Mutational analysis of a minibinder against a FAS1-like dehydratase domain

Target, a FAS1-like dehydratase domain-containing protein from Sordariomycetes: MAVQCSTTGRHLRHLLRRPRCICSSAISPRFLTTGAAADAHEAADQMLRTFEGKTATRRQMIDGNQLQKLCITLGRKHLWPDLDVSTGTAPPRGTPLPPGYHLVYFTPSDLEGALGADGSDRTFNAPAPFTRRMWAGGRMRWFHEARLRVGEEVEERTKLVGATAKKSRDGSEMILVEVEKEFWGERGLSLVDQRSWIFRPEALPAAATTTRHDTRSNQPHAALTHGKSEVRDLRPQSTYSNAAAEGAFPERHLSWSPVALFRFSALTFNAHMIHYNESWTRSVEGHPNVVVHGPLNLITMMDYWRDVHGEGGRLHAKQVAYRALSPIYAGESYKISSSTSSDGGDGSSRNSEHPRHELLVKKGQTICMRGEILGHR

Starting minibinder, 70 residues: MLSREEKEEFLREMIEKLDERDREEARRIFRRYINGEISSRELKKALLNLVDSPEVIMDVVFLHRDFVGL

A model of the two together, with the target as the first chain:
Amino acid sequence: MAVQCSTTGRHLRHLLRRPRCICSSAISPRFLTTGAAADAHEAADQMLRTFEGKTATRRQMIDGNQLQKLCITLGRKHLWPDLDVSTGTAPPRGTPLPPGYHLVYFTPSDLEGALGADGSDRTFNAPAPFTRRMWAGGRMRWFHEARLRVGEEVEERTKLVGATAKKSRDGSEMILVEVEKEFWGERGLSLVDQRSWIFRPEALPAAATTTRHDTRSNQPHAALTHGKSEVRDLRPQSTYSNAAAEGAFPERHLSWSPVALFRFSALTFNAHMIHYNESWTRSVEGHPNVVVHGPLNLITMMDYWRDVHGEGGRLHAKQVAYRALSPIYAGESYKISSSTSSDGGDGSSRNSEHPRHELLVKKGQTICMRGEILGHR
Amino acid sequence: MLSREEKEEFLREMIEKLDERDREEARRIFRRYINGEISSRELKKALLNLVDSPEVIMDVVFLHRDFVGL
């Protein structure tokens, strides 16, 4: 109370002689460097200091409802040849996960405020200004005897494996980042999933801003039919000169509607706006339409392999190595095809215990994804 | 880990993908690794510094992992 006596004003002033206790725990630091870019070496060093030697863990139950929803989103009636998922009953406990289906589990758990401005998950990202992440590729290895099954509680363990600065001859900088995920089920290590990302600076050449007004890139060629997703196999002897197609495997023709992409974003809890927000994707990111998810492309490539080469589940995926090369957009038609390894092996690669297949995901002549899959019986 | 013969074959395949100007240096780097003069980490770093093509970079990162055990 200031009051207790106006003469206390004098005492109050005396008691406040430590106004320099303004320890101004300064909320506004004046020497924040803004816009100063770390070079690629400093950014890579920061990542190593922050993450090296640390393991990020998540635990989730592999629930059958998620698996059923994924199958439906992919247009599949059967998860496995003898397991119809369209009947309203989810895959039962003990059902093995197909290769690649782990990608819709272990979803982001961050509150919205931790997401990027574009809704993306920022876990393990490079520091500014290296904010443009590209999923360049990866490798997966499966341990069949410990394969994941519905009803298991599974632990995902993620480590930074490496961060390497690179400067191209033209002076452009990038950071090559490798992360490794281990998935531990009730029977031990089930899967190792190694991912490689390339981070580039935000600043782009003028080409990204000046030539994007060609409206022909947005023509709704696939939407003319119904705007629905399609997945259809084409056998070689039914469409071409058989001389070129002799011994060829079926080609799978695909397109994904925005509805399917929304469902996949929901299944993965993926809020990255390039997958569902057309205005953002065109105006900010410069794409002609919303982008098909990288994980969706990988899952469909693995689905093609197990459907065509998997012998009803008797041939298992042991390894995949893949590279993501070009985006696919909603409504675009593309195809998946395969061939056997040309190294010939020990008499017949088809009869080896570890057959090897090359897979191509193509949009016209553009290779969008390439994979090599090693199987085992 | 790949055998010495498998490493030699990988080198030959990788060399074919490189720009001509990079092939001699790539051979030198790979020979040093095969001869034990540099570690697998040093090999990866040296090759990544040399190559510029995104496809070749990914070949060094992904297919090369079979040699260096990352």
């Amino acid at each position: 109370m200031a009051v207790q006596c106006s003469t206390t004003g004098r005492h109050l002033r005396h008691l406040l002689r430590r106004p320099r206790c303004i320890c101004s725990s300064a909320i506004s630091p004046r020497f924040l460097t803004t816009g100063a870019a770390a070079d690629a070496h400093e950014a890579a060093d920061q990542m190593l200091r922050t993450f090296e030697g640390k393991t990020a863990t998540r635990r989730q139950m592999i629930d059958g409802n998620q698996l059923q929803k994924l199958c439906i989103t992919l247009g599949r009636k059967h998860l496995w040849p003898d397991l119809d998922v369209s009947t309203g009953t989810a895959p039962p406990r003990g059902t093995p996960l197909p290769p690649g289906y782990h990608l819709v589990y272990f979803t982001p758990s961050d509150l919205e405020g931790a997401l990027g401005a574009d809704g993306s998950d920022r876990t393990f990202n490079a520091p500014a200004p290296f904010t443009r992440r590209m999923w360049a590729g990866g490798r997966m290895r499966w341990f069949h005897e410990a394969r994941l099954r519905v009803g298991e509680e599974v632990e995902e363990r993620t480590k930074l494996v490496g961060a390497t600065a690179k400067k191209s001859r033209d002076g452009s900088e990038m950071i090559l980042v490798e992360v490794e995920k281990e998935f531990w089920g009730e029977r031990g290590l089930s899967l190792v999933d190694q991912r490689s990302w390339i981070f580039r600076p935000e600043a782009l050449p003028a080409a990204a801003t000046t030539t994007r007004h060609d409206t022909r890139s947005n023509q709704p060629h696939a939407a003319l039919t119904h705007g629905k997703s399609e997945v259809r196999d084409l056998r070689p002897q039914s469409t071409y000169s058989n001389a070129a197609a002799e011994g060829a495997f079926p080609e799978r023709h695909l397109s994904w509607s925005p509805v399917a992409l929304f469902r996949f974003s929901a299944l993965t809890f993926n809020a990255h706006m390039i997958h569902y927000n057309e205005s953002w994707t065109r105006s900010v990111e410069g794409h002609p339409n919303v982008v098909v998810h990288g994980p969706l492309n990988l899952i469909t490539m693995m689905d093609y392999w197990r459907d065509v080469h998997g012998e009803g589940g008797r041939l298992h995926a042991k390894q995949v190595a893949y590279r993501a090369l070009s985006p696919i957009y909603a409504g675009e038609s593309y195809k998946i095809s395969s061939s056997t390894s040309s190294d010939g092996g020990d008499g017949s690669s088809r009869n080896s215990e570890h057959p090897r297949h090359e897979l191509l995901v193509k949009k016209g002549q553009t290779i969008c994804m390439r994979g090599e899959i090693l199987g085992h019986r | 880990m790949l055998s010495r013969e498998e490493k030699e074959e990988f080198l030959r395949e990788m060399i074919e993908k490189l720009d001509e100007r990079d092939r001699e240096e790539a051979r030198r780097i790979f020979r040093r690794y095969i001869n034990g003069e540099i570690s697998s980490r040093e090999l990866k770093k040296a090759l990544l510094n040399l190559v510029d093509s995104p496809e070749v970079i990914m070949d060094v990162v992904f297919l090369h992992r079979d040699f260096v055990g990352l």

The site lay mainly on the target's strands. Small or nonpolar target residues, including Ala136, Gly137, Gly138 and Leu176, offered a packing surface, accompanied by the basic Arg139, Lys166, Arg169, Arg323 and Arg370 and the acidic Glu178. The starting binder engaged it chiefly through helices 3 and 4 and the loop between them. Its Leu48, Ile57, Met58 and Phe62 supplied packing, while its Asp52, Glu55, Asp59 and Asp66 formed salt bridges.

All structures and outcomes described here were computed from models of the interface, and none was measured. Each round mutated the best design so far, called the incumbent, and was compared with it.

Round 1 tested Leu48→Tyr + Ile57→Phe, and the modelled interaction got weaker. In the starting binder, Leu48 on helix 3 rested against target Thr164 and Leu176, and Ile57 on helix 4 against target Lys166 and Leu176. The variant could not be placed reliably on the target. Two aromatic rings may have been too bulky for this shared patch, though their effects could not be separated. The starting design was retained.

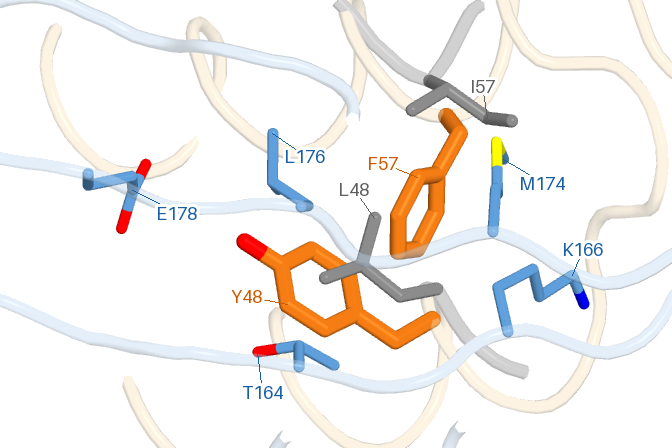
Leu48→Tyr + Ile57→Phe near target Thr164, Lys166 and Leu176, with old side chains in gray, new ones in orange and target residues in blue. These views use one predicted model apiece and draw its polar contacts as dashes; the description keeps to bonds found in a majority of the models.

In round 2, Asn49→Ile + Phe62→Glu left predicted affinity about the same. Binder position 49 only grazed the target in either form. On helix 4, Phe62 had covered target Gly137, Gly138 and Ser196, whereas Glu62 formed a salt bridge with target Arg139. The pose shifted, and hydrogen bonds to target Lys166 and Arg169 disappeared as one to Arg323 appeared. Gains and losses may have cancelled, and neither mutation was kept.

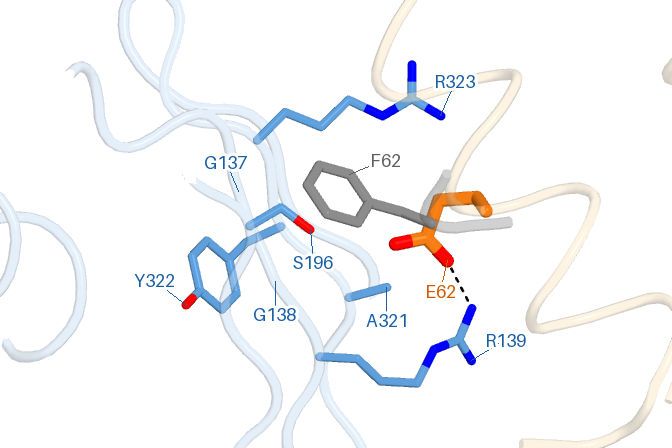
Phe62→Glu beside target Gly137, Gly138, Arg139 and Ser196.

The round 3 variant, Met14→Leu + Glu55→Asp, was predicted to bind more tightly and became the incumbent. Position 14 on helix 1 had no persistent target contact before or after. On helix 4, Asp55 preserved the salt bridges to target Arg323 and Arg370 and added a backbone hydrogen bond to Arg323. Binder Met58 gained contact with target Ser196, although binder Phe62 lost some packing. The shorter acid may have let the helix sit closer to the strand, but neither mutation was tested alone.

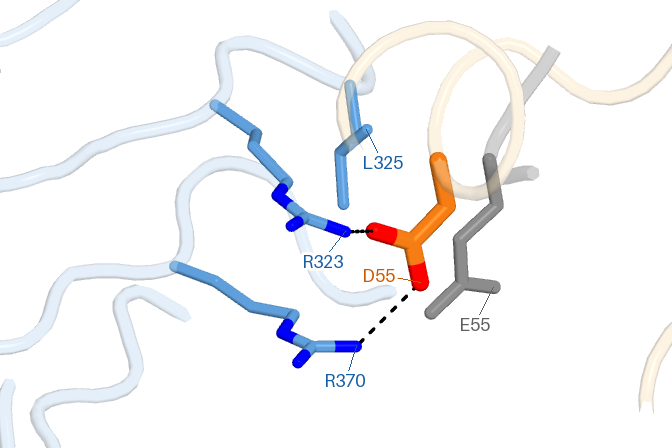
Glu55→Asp with target Arg323, Leu325 and Arg370.

Round 4 introduced Asn49→Asp + Ile57→Phe, and predicted affinity was lower. Binder Asn49 on helix 3 had only brushed target residues 165 to 167, while Ile57 lay against target Lys166. No trustworthy pose emerged, and the variant was discarded. Phe57 was common to this round and the first, which suggested a problem with the ring without excluding an effect of Asp49.

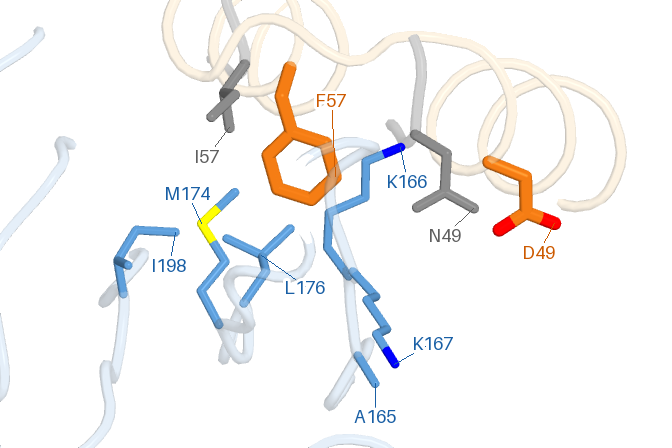
Asn49→Asp + Ile57→Phe near target Ala165, Lys166, Lys167 and Leu176.

With Lys45→Ser in round 5, the modelled interaction became much stronger. Lys45 on helix 3 had leaned on target Thr164, whereas serine made only glancing contact with Thr164 and Ala165. Elsewhere, binder Pro54 gained packing against target Met134 and binder Phe62 against target Ala321, although binder Lys17 came near the similarly charged target Arg370. Removing a long, positive side chain beside a largely basic site plausibly let the binder settle better. Ser45 was carried forward.

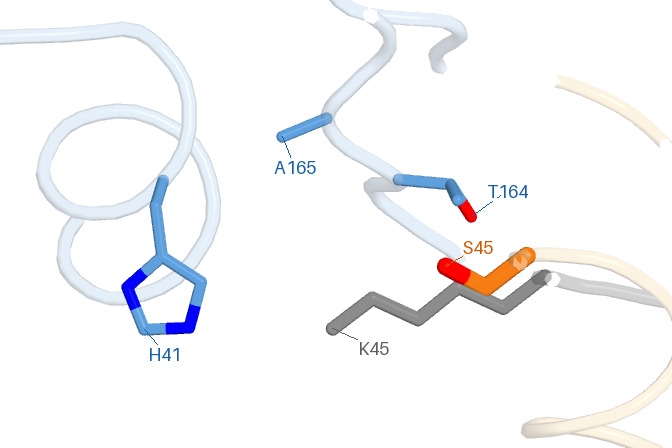
Lys45→Ser with target His41, Thr164 and Ala165.

Round 6 combined Phe10→Leu + Pro54→Ile and gave higher predicted affinity. Position 10 on helix 1 made no lasting contact with the target. Early in helix 4, Pro54 had touched target Met134, and Ile54 instead packed against target Ala136 and Leu325. Binder Leu48 also gained a backbone hydrogen bond to target Lys166. A branched hydrocarbon probably suited this nonpolar patch, though a contribution from Leu10 remained possible. Both mutations entered the incumbent.

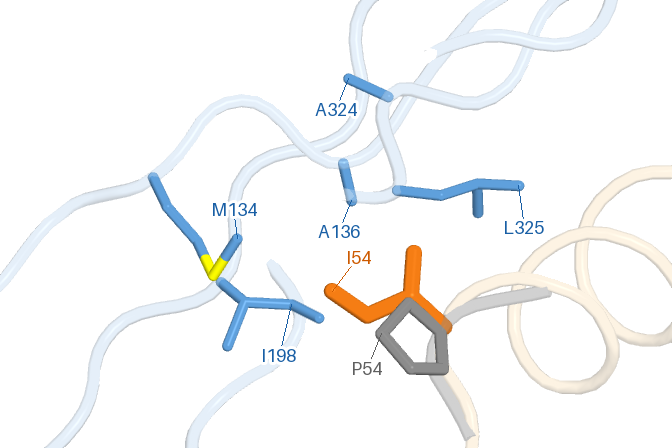
Pro54→Ile among target Met134, Ala136 and Leu325.

Asp19→Glu, in round 7, made no appreciable difference to predicted binding. This binder loop residue had been at the edge of contact with target Arg169, and the longer glutamate found no regular partner. The position appeared peripheral, and the incumbent stood.

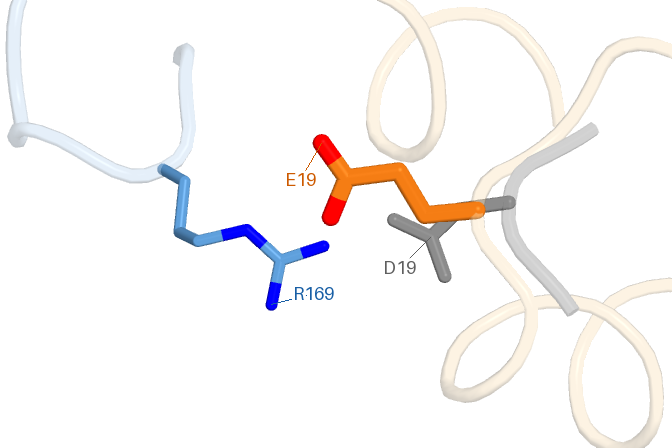
Asp19→Glu and target Arg169.

In round 8, Val56→Ser + Val68→Ile left the modelled interaction essentially unchanged. Neither helix 4 position consistently touched the target before or after mutation. Binder Leu50 and Asp52 gained hydrogen bonds to target Arg169, while Asp52 lost one to target Ser168. This rearrangement brought no evident benefit, and the pair was not adopted.

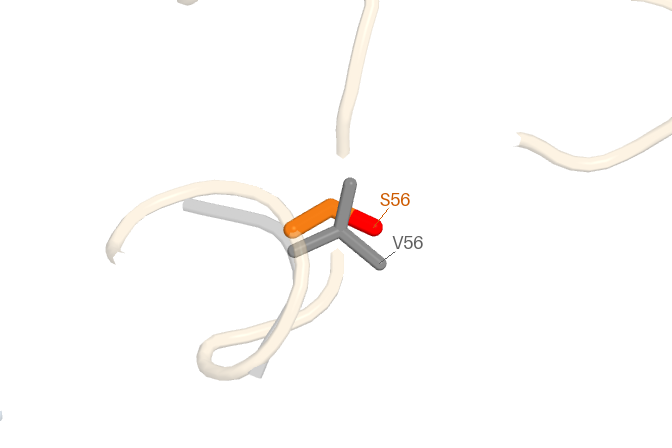
Val56→Ser, with no target residue close enough to be drawn.

Round 9 tested Val51→Tyr + Asp52→Gln, and the variant was predicted to bind more weakly. In the loop between helices 3 and 4, Tyr51 kept the backbone hydrogen bond to target Lys166. Gln52 still hydrogen-bonded to target Ser168 but lacked the aspartate's salt bridges to target Lys166 and Arg169. Binder Leu48 also lost its backbone hydrogen bond. Removal of a negative charge between two basic residues was the likeliest cause, although the tyrosine could have contributed. The incumbent was kept.

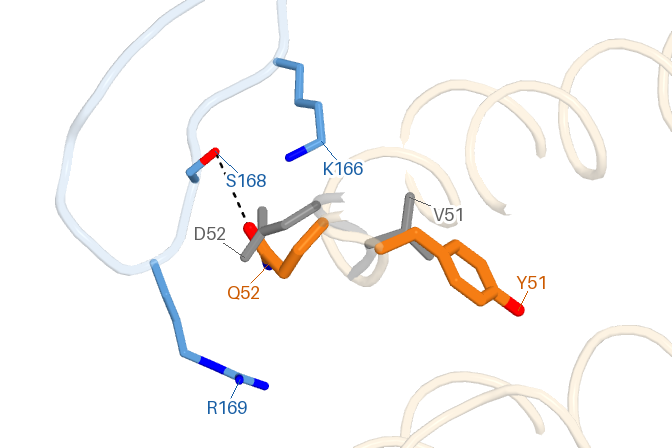
Val51→Tyr + Asp52→Gln beside target Lys166, Ser168 and Arg169.

After Leu48→His in round 10, predicted affinity was far lower. The binder's leucine had packed against target Thr164 and Leu176 while its backbone bonded to target Lys166. The histidine variant had no dependable pose and was dropped. A polar, rigid ring presumably fitted this patch poorly, an interpretation also consistent with the tyrosine tried in round 1.

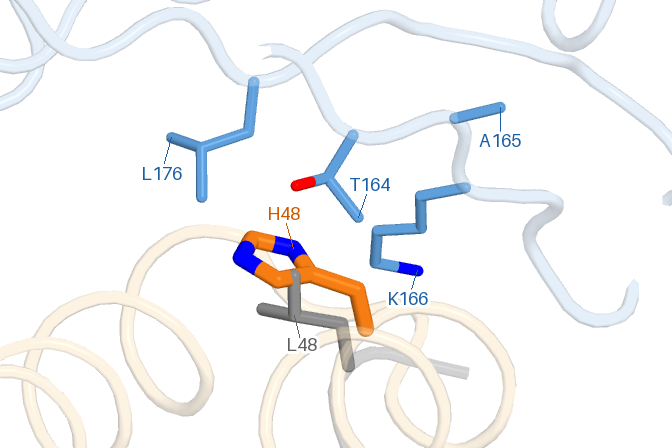
Leu48→His, laid onto the incumbent's pose, with target Thr164, Lys166 and Leu176.

Round 11 paired Arg41→Ala + Ile57→Phe, and the modelled interaction got much weaker. Binder Arg41 on helix 3 had only skimmed the target's own Leu48, and alanine made no stable contact. Where Ile57 had met target Lys166, Phe57 also reached target Thr164, Met174 and Leu176. However, binder Lys44 lost its salt bridge to target Glu178, and binder Leu48 lost its packing against Thr164. The ring may have won its contacts by displacing its neighbours. All three variants containing Phe57 had lower predicted affinity, though each carried a second mutation. This one was also discarded.

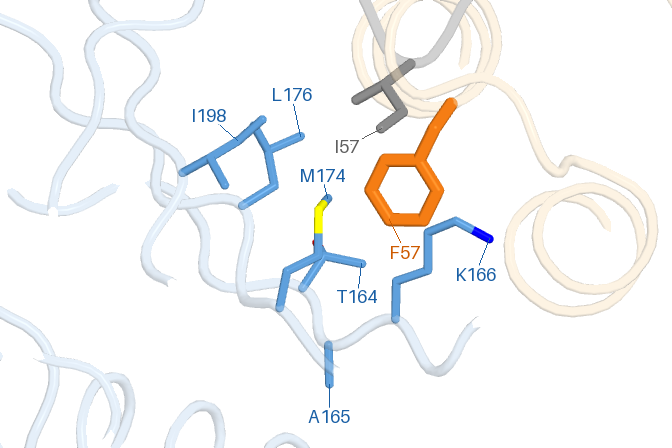
Ile57→Phe among target Thr164, Lys166, Met174 and Leu176.

Predicted affinity held about level with Gly36→Asp in round 12. This binder loop position had no sustained target contact as either residue, so the added acid apparently had nothing to pair with. Binder Ile54 picked up a contact with target Ile198, but the mutation was not retained.

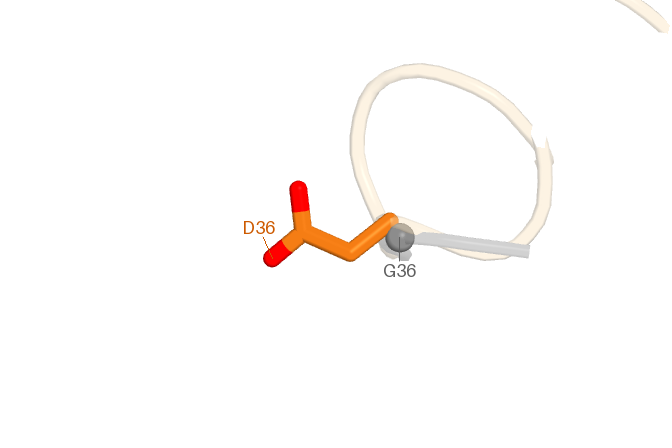
Gly36→Asp, with no target residue near enough to be shown.

Round 13 made Asp66→Glu, and the variant was predicted to bind about as tightly as the incumbent. Both acids on helix 4 formed a salt bridge with target Arg139, suggesting that length mattered little there. Packing was lost between binder Asp52 and target Ser168, and between binder Phe62 and target Arg139, without clear cost. Asp66 stayed.

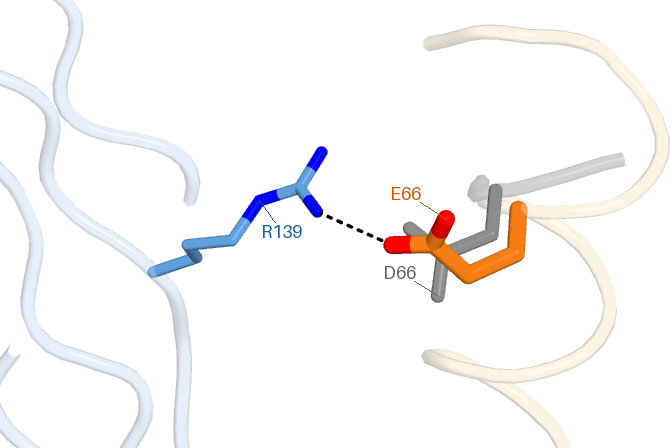
Asp66→Glu with target Arg139.

The best design overall was the incumbent from round 6, carrying Phe10→Leu + Met14→Leu + Lys45→Ser + Pro54→Ile + Glu55→Asp. It was predicted to bind much more tightly than the starting design, and its interface was modelled with confidence.

Final sequence: MLSREEKEELLRELIEKLDERDREEARRIFRRYINGEISSRELKSALLNLVDSIDVIMDVVFLHRDFVGL

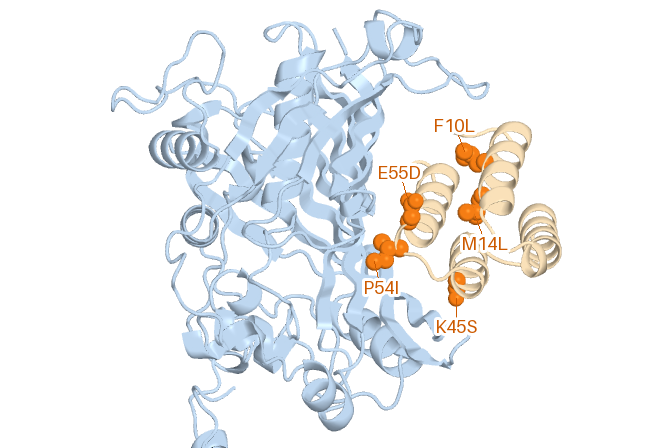
The final complex, with the target in pale blue, the binder in pale orange and side chains that differ from the start as orange spheres.

Taken together, the predictions favored a binder with nonpolar packing on the target's strands and acids placed directly against its basic residues. Packing came from binder Leu48 against target Thr164 and Leu176, Ile57 against target Lys166, and Ile54 against target Ala136 and Leu325. Binder Met58 and Phe62 covered the strand around target Gly137 and Gly138, although a variant with Glu62 was tolerated. Among the binder's acids, Asp52 paired with target Lys166 and Arg169, Asp22 with Arg169, Asp55 with Arg323 and Arg370, Asp59 with Arg323, and either acid at position 66 with Arg139. Binder Lys44 and Arg65 complemented target Glu178.

The clearest single gain in predicted affinity came from a small, neutral serine in place of lysine at binder position 45. The models disfavored variants with rings at positions 48 or 57, and the variant that neutralized position 52 while enlarging 51. Mutations at the peripheral positions 19, 36, 56 and 68 offered little.